# Nanobody mutations at the interface with a DUF424 family protein

The target was a DUF424 family protein from Methanosarcinaceae archaeon Am2.

Target sequence: MYVKTYKSEKNFMVAVCDRDLIGQKLKNEKCEIHVSASFYQGNEADAETVTRLLMSATTANLIGKKSVSCAIDCELIDPDSVIYFGDIPHALYFTI

Starting nanobody, numbered sequentially rather than by an antibody scheme: QVQLVESGGGLVQAGGSLRLSCAASGRTDDIYAMGWFRQAQGKEREFVATILWFGEFTYYTNSVKGRFTISRDDATNTVYLQMNSLKPEDTAIYYCAAGRISRLSTLFLESSYDYWGQGTQVTVSS

The two are predicted to dock like this:
């Protein structure tokens, strides 16, 4: 997985993407998205590292089966909040 | 409170281009999405495009795909909608919207957006 972090004064955002998705344009019945390398392509990381970063995040943006599973498995997101581009899941997490 | 001010609407011939802008001011630190909806005469308001707070993640309704581009200037909290290859069916009032989107599955719903501009008219003549 690729993981990229974004820090501001009040926010720590974690972007997570499955490696094979970088640069793809994904479409479903409602919309199309571009899996931007500039947004998602940070450091390579395993599931343990990704989970640790997600647990410290105030927001997260996840795309791909492995990436979204990390957030579901640590109970940060509800499976009902996931949207799909074919078989490819996409989810957001926010701490309020 | 957050205030949204749209500009850039007008009259253009089919095939032409317009660029809409929406400047956000006030307490913007809780805004996670900014986007555009449009309402043609006699129709319900529909989703057009949205951009997430970090600027690179964008969503478009399929009817504008490849013709419209949403972008954001983080320094000025301004969102732009570049509209190319305009068609008469693009004629509508375009509304800027901003919100704290808690779920992607509701991104396309008006109810997910807390703040709205007054709208700007776009008219595309044949």

All structures and outcomes described here were computed, not measured, and real binding may differ from them.

## CDR3 and the neighboring loops

The first step introduced S105K in CDR3, and predicted binding was greatly improved. The serine had only grazed target residues D80, S81 and I83. The lysine hydrogen-bonded to the backbone of D80 and lay against S81 and I83, while binder R103 gave up its contact with S81. Lysine probably suited this site because its long aliphatic stem could cover nonpolar surface while its amine reached a backbone carbonyl. This design became the current lead.

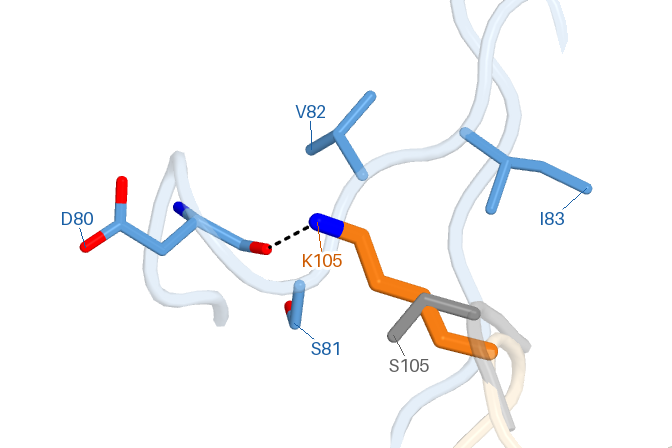
S105K beside target D80, S81, V82 and I83, with the old side chain in gray, the new one in orange and target residues in blue. Here and below, any dashes link polar atoms that lie close in one sampled model; the text goes by what most predictions agree on, which may be fewer bonds.

The next step combined D30S in CDR1, E56G in CDR2 and S102L in CDR3, and the variant ranked better. Binder positions 30 and 56 had no stable contact with the target in either the current lead or the variant. At position 102, a serine that skimmed target F94 became a leucine that packed against its ring. This hydrophobic contact was the most visible explanation, although the mutations were not separated and the removal of two negative charges could also have mattered. All three were carried forward.

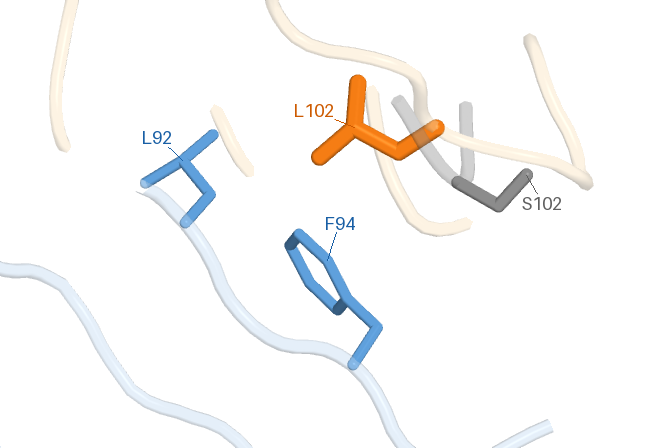
S102L with target L92 and F94.

With G55A in CDR2 and L104M and F108Y in CDR3, the design came out behind in the prediction. Binder A55 rested on target Y6 and F39, where the glycine had only brushed M13 and F39, and binder F54 gained contact with M13. In CDR3, M104 retained target I83, H90 and L92 but lost A91, and Y108 retained target K30 but lost C31. An unfavorable approach of binder K65 to the like-charged target K27 also disappeared. The poorer CDR3 packing may have outweighed the gains elsewhere, but no single mutation could be blamed, and none was retained.

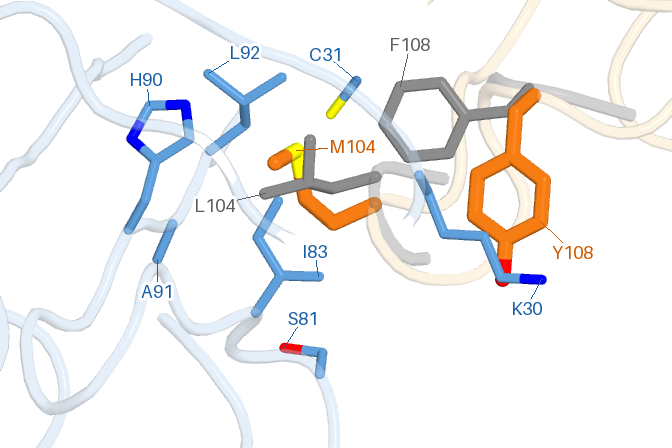
L104M and F108Y among target K30, C31, I83, H90, A91 and L92.

Y32L in CDR1, together with S112G in CDR3, improved predicted binding. Binder L32 packed on target F94 as the tyrosine had, and position 112 made no lasting target contact as either serine or glycine. The one addition lay elsewhere, between binder F108 and target I83. A smaller residue at 32 or a more flexible backbone at 112 might have let CDR3 settle more closely, though the contacts did not distinguish these possibilities. The current lead now included both mutations.

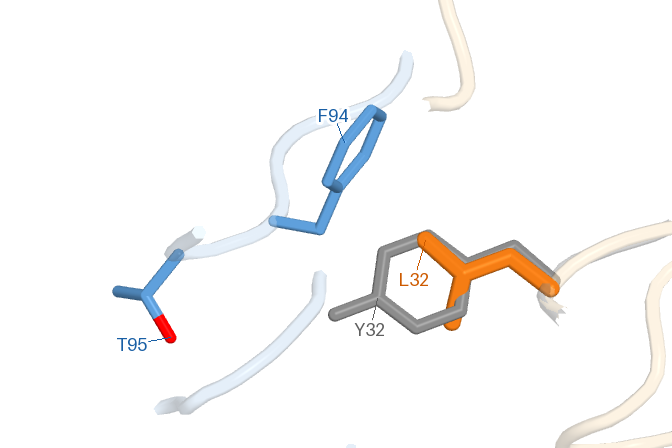
Y32L next to target F94 and T95.

## The face around target L92 and F94

L52F, in CDR2, ranked worse than the current lead. The leucine had contacted target L92, and the phenylalanine reached both L92 and F94, while binder F57 picked up target H90. However, binder L102 lost its hold on F94 and binder F108 lost I83. The larger ring appeared to compete with CDR3 for surface that was already covered, so L52 was kept.

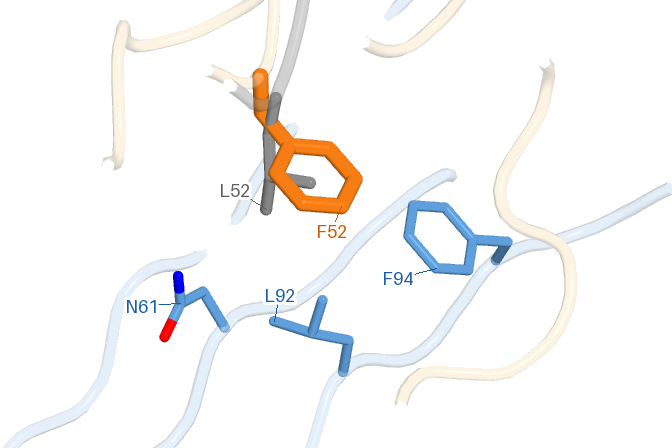
L52F near target N61, L92 and F94.

Predicted binding was sharply reduced by L104R in CDR3. The leucine had nestled against target I83, H90, A91 and L92, whereas the arginine found no stable partner. Binder L102 also came away from target F94, and binder K105 from I83. Burying a charged guanidinium group in this largely nonpolar patch would be costly, which probably explained both the empty site and the loosening around it. The mutation was discarded.

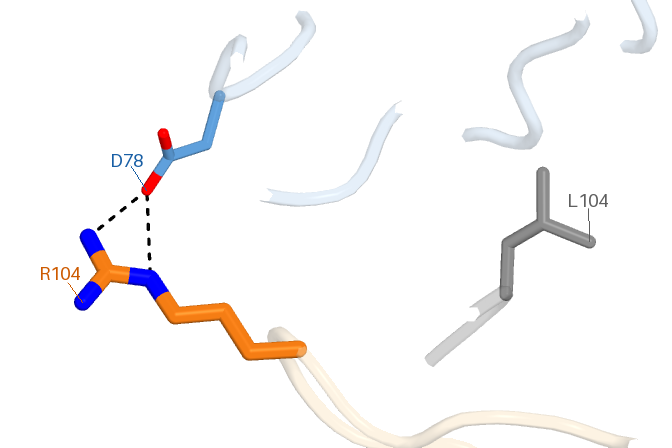
L104R and target D78, with the earlier binder superimposed on the new pose.

## CDR2 and the surface around target I33 and F39

F54I in CDR2 left predicted binding essentially unchanged. The phenylalanine had lain against target N11, and the isoleucine kept that contact and added M13. An aromatic ring therefore seemed unnecessary here, with a branched aliphatic side chain serving about as well. As there was no clear gain, the current lead retained F54.

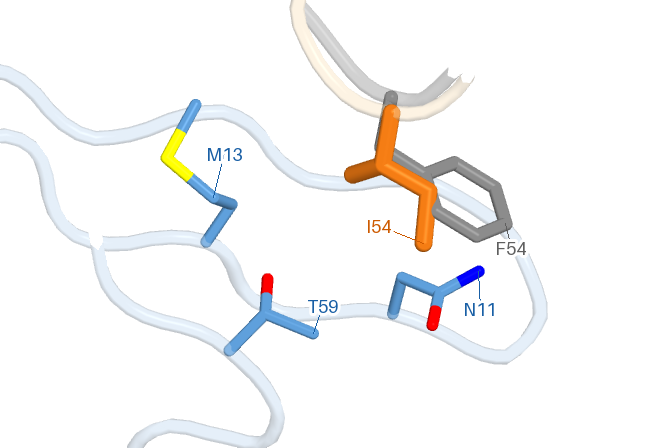
F54I with target N11, M13 and T59.

The pairing of F57L in CDR2 with L104Y in CDR3 came out far behind in the prediction. Locally, little seemed to be lost. Binder L57 still touched target I33, F39 and Y40, and binder Y104 kept the leucine's partners while adding a hydrogen bond to target H90. Binder D29 also formed a salt bridge with target K10. The losses were among neighboring residues, as binder L52, L102 and F108 separated from target L92, F94 and K30, respectively. The new polar contacts apparently did not compensate for looser packing, and the pair was not adopted.

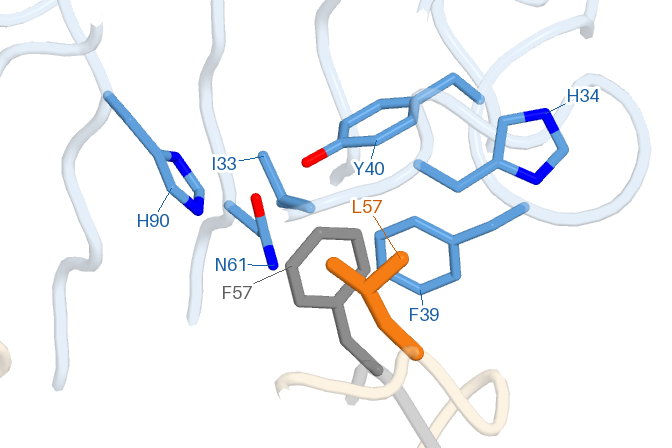
F57L among target I33, F39, Y40 and H90, in the variant that also carried L104Y.

On its own, F57L again ranked far worse. The leucine reached the same target residues as the phenylalanine, I33, F39 and Y40, but binder L52 again lost target L92 and binder F108 again lost K30. This mutation was thus sufficient for a large drop, and the effect of L104Y in the previous step remained unresolved. The flat phenyl ring probably filled this aromatic site more completely than leucine could, helping to position the rest of the binder. F57 stayed.

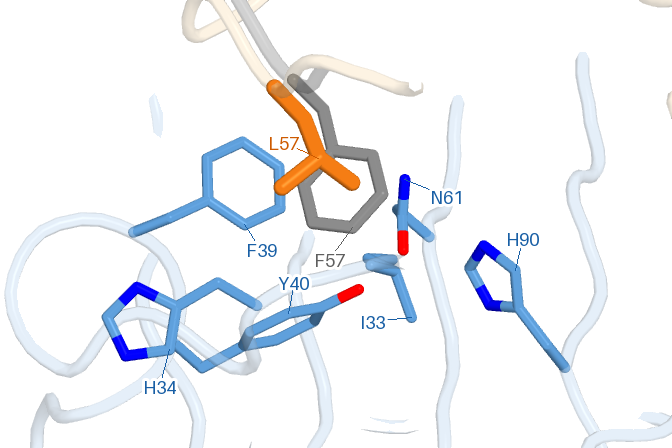
F57L as a single mutation, with target I33, F39, Y40 and H90.

Combining L32M in CDR1 with F57L and Y59K in CDR2 greatly reduced predicted binding. The nanobody shifted on the target. Binder L57 left target F39 and Y40 and sat against C31, I33, I83, F85 and H90. Binder Y59 had packed on target I33 and H90 and hydrogen-bonded to H90, whereas K59 lay against K30 and C31. Binder M32 only grazed target T59, in place of the leucine's contact with F94.

In the new pose, binder F54 exchanged target N11 for F39, T59 and a backbone hydrogen bond to N61. The framework lost the hydrogen bonds from binder Y60 and N62 to the backbones of target E32 and N28. Removing both aromatic residues plausibly released CDR2 from its site, but F57L was already costly alone, so the shares of the other mutations were unknown. None was carried forward.

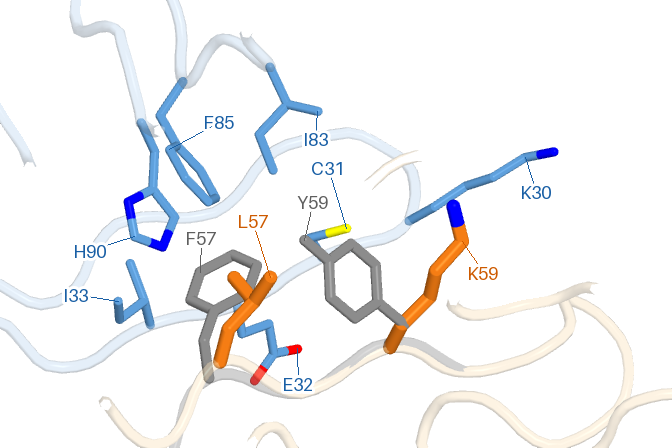
F57L and Y59K near target K30, C31, I33, I83, F85 and H90, with the earlier binder overlaid on the new pose.

## Contacts near target M13 and D80

When G55A was made alone in CDR2, the design ranked about level with the current lead. The added methyl group packed on target Y6, replacing the glycine's glancing contacts with M13 and F39. The site evidently had room for it but offered little in return, and G55 was kept. This suggested that the earlier decline with G55A, L104M and F108Y owed more to the CDR3 mutations, although the lead had changed in between.

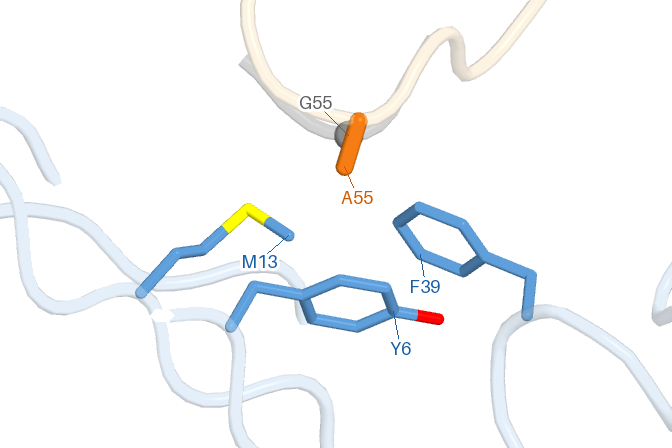
G55A beside target Y6, M13 and F39.

A step comprising F54N in CDR2 and K105R in CDR3 reduced predicted binding. Binder N54 made only faint contact with target N11, M13 and T59, where the phenylalanine had packed on N11. Binder R105 kept the hydrogen bond to the backbone of target D80 and added one to V82, but lacked the lysine's packing on S81 and I83. Both mutations gave up close packing, and either could have caused the decline. The current lead was unchanged.

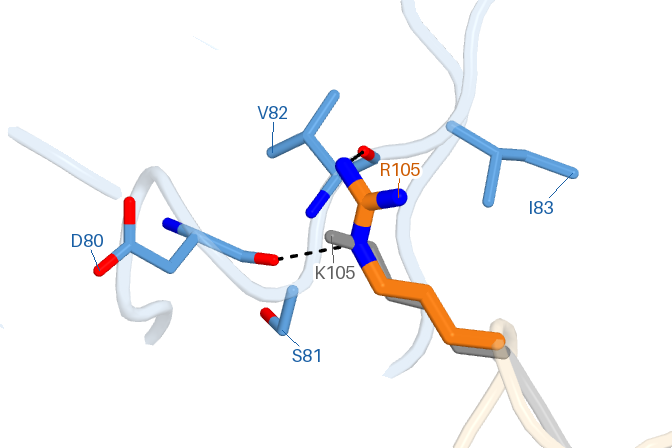
K105R with target D80, S81, V82 and I83.

## The side chains flanking target H90

Y59R in CDR2 ranked far worse, and the model could not place the variant on the target with confidence. The tyrosine had combined ring packing on target I33 and H90 with a hydrogen bond to H90. No new contacts could be reliably assigned, but a flexible, charged side chain was probably a poor substitute for that rigid arrangement, consistent with the displaced pose of the variant containing Y59K. Y59 was retained.

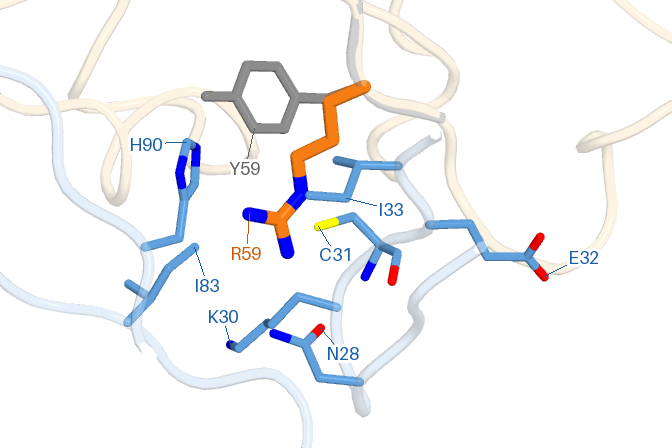
Y59R near target C31, E32, I33 and H90, with the variant superimposed on the earlier design's pose.

F57W put the design far behind in the prediction. The tryptophan contacted target I33, F39 and Y40 just as the phenylalanine had, and binder N62 gained a hydrogen bond to the backbone of target E32. These contacts did not account for the result. Since the smaller leucine had also fared badly, the site may have required a close match in shape, which neither aromaticity nor hydrophobicity alone supplied. The tryptophan was not kept.

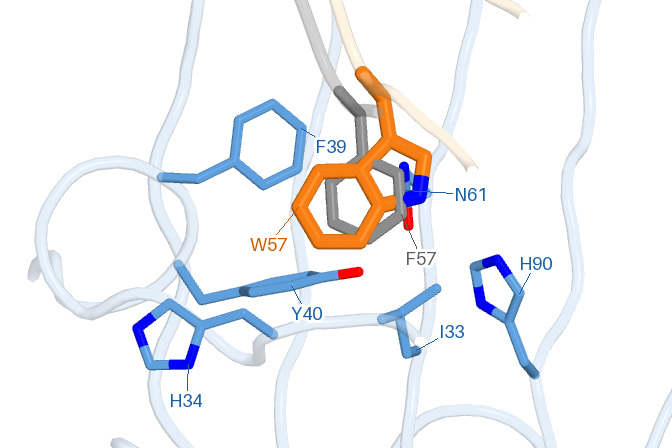
F57W against target I33, F39, Y40 and H90.

With L104G in CDR3, predicted binding was strongly reduced. The leucine's packing on target I83, H90, A91 and L92 gave way to marginal contacts with S81, I83 and L92. Binder L107 moved onto L92, but binder K105 lost I83. Glycine presumably left the patch unfilled and made the loop more mobile. Together with L104R, this indicated a need for nonpolar bulk at the position, and L104 remained.

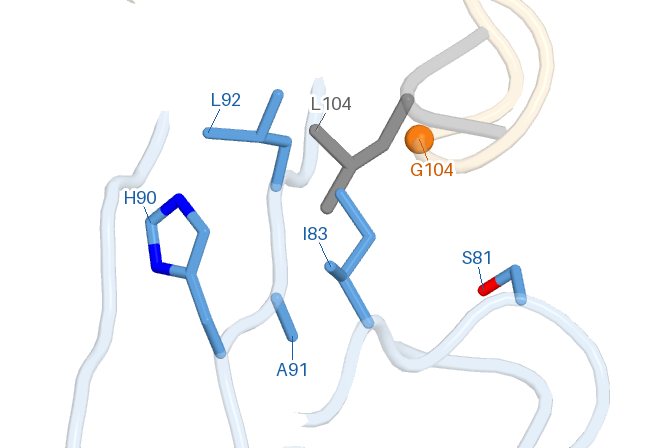
L104G with target S81, I83, H90, A91 and L92.

The variant carrying L32I in CDR1 and F57Y in CDR2 ranked worse. Binder Y57 preserved the packing on target I33, F39 and Y40 and added a hydrogen bond to the backbone of H34. Binder I32, unlike the leucine, had no stable contact with target F94, and binder L102 and K105 lost F94 and S81, respectively. The β-branched isoleucine may have fitted poorly beside F94, or the added hydroxyl may have disturbed the fit at 57. The two effects were not separated, and neither mutation was adopted.

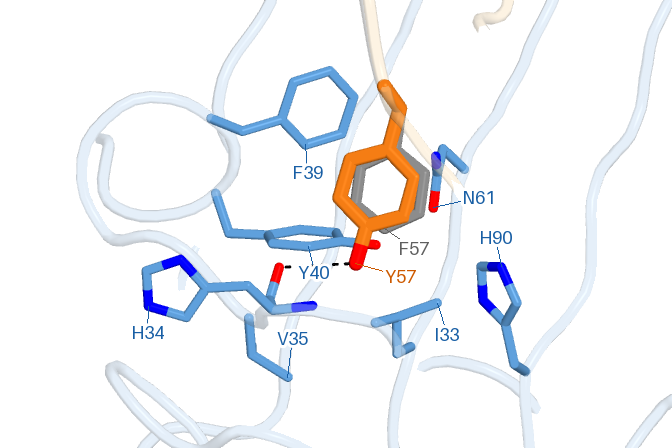
F57Y among target I33, H34, F39, Y40 and H90.

## The interface as a whole

The best design was the lead established in the fourth step, carrying D30S, Y32L, E56G, S102L, S105K and S112G. It ranked far better than the starting nanobody, and its interface was predicted with confidence.

Final sequence: QVQLVESGGGLVQAGGSLRLSCAASGRTDSILAMGWFRQAQGKEREFVATILWFGGFTYYTNSVKGRFTISRDDATNTVYLQMNSLKPEDTAIYYCAAGRILRLKTLFLESGYDYWGQGTQVTVSS

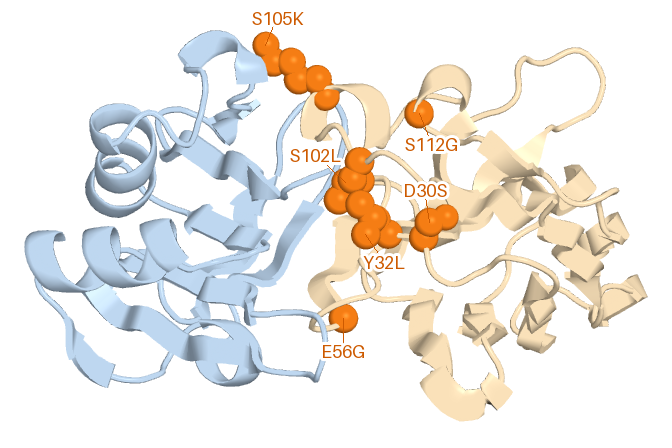
The final complex, with the target in pale blue, the binder in pale orange and the side chains that differ from the start as orange spheres.

The predictions favored closely fitted hydrophobic side chains at three central binder positions. These were phenylalanine at 57 against target I33, F39 and Y40; tyrosine at 59, packing on target I33 and H90 and hydrogen-bonding to H90; and leucine at 104 on target I83, H90, A91 and L92. Beside them, lysine was strongly preferred to serine at 105, where it joined packing on target S81 and I83 with a hydrogen bond to the D80 backbone.

Around this core, the best-ranked design covered target L92 and F94 with leucines at binder positions 32, 52 and 102, and target K30, C31 and I83 with binder F108. Framework residues Y60, N62 and K65 met the target between N28 and E32, although they were never varied. Binder positions 54 and 55 were more permissive, accepting isoleucine and alanine without a predicted gain.

The predictions disfavored arginine at binder positions 59 and 104, removal of the side chain at 104, a smaller or much larger residue at 57, and a bulky ring at 52. Added hydrogen bonds did not rescue variants that lost packing, so a new contact was best judged by whether the neighboring side chains kept theirs.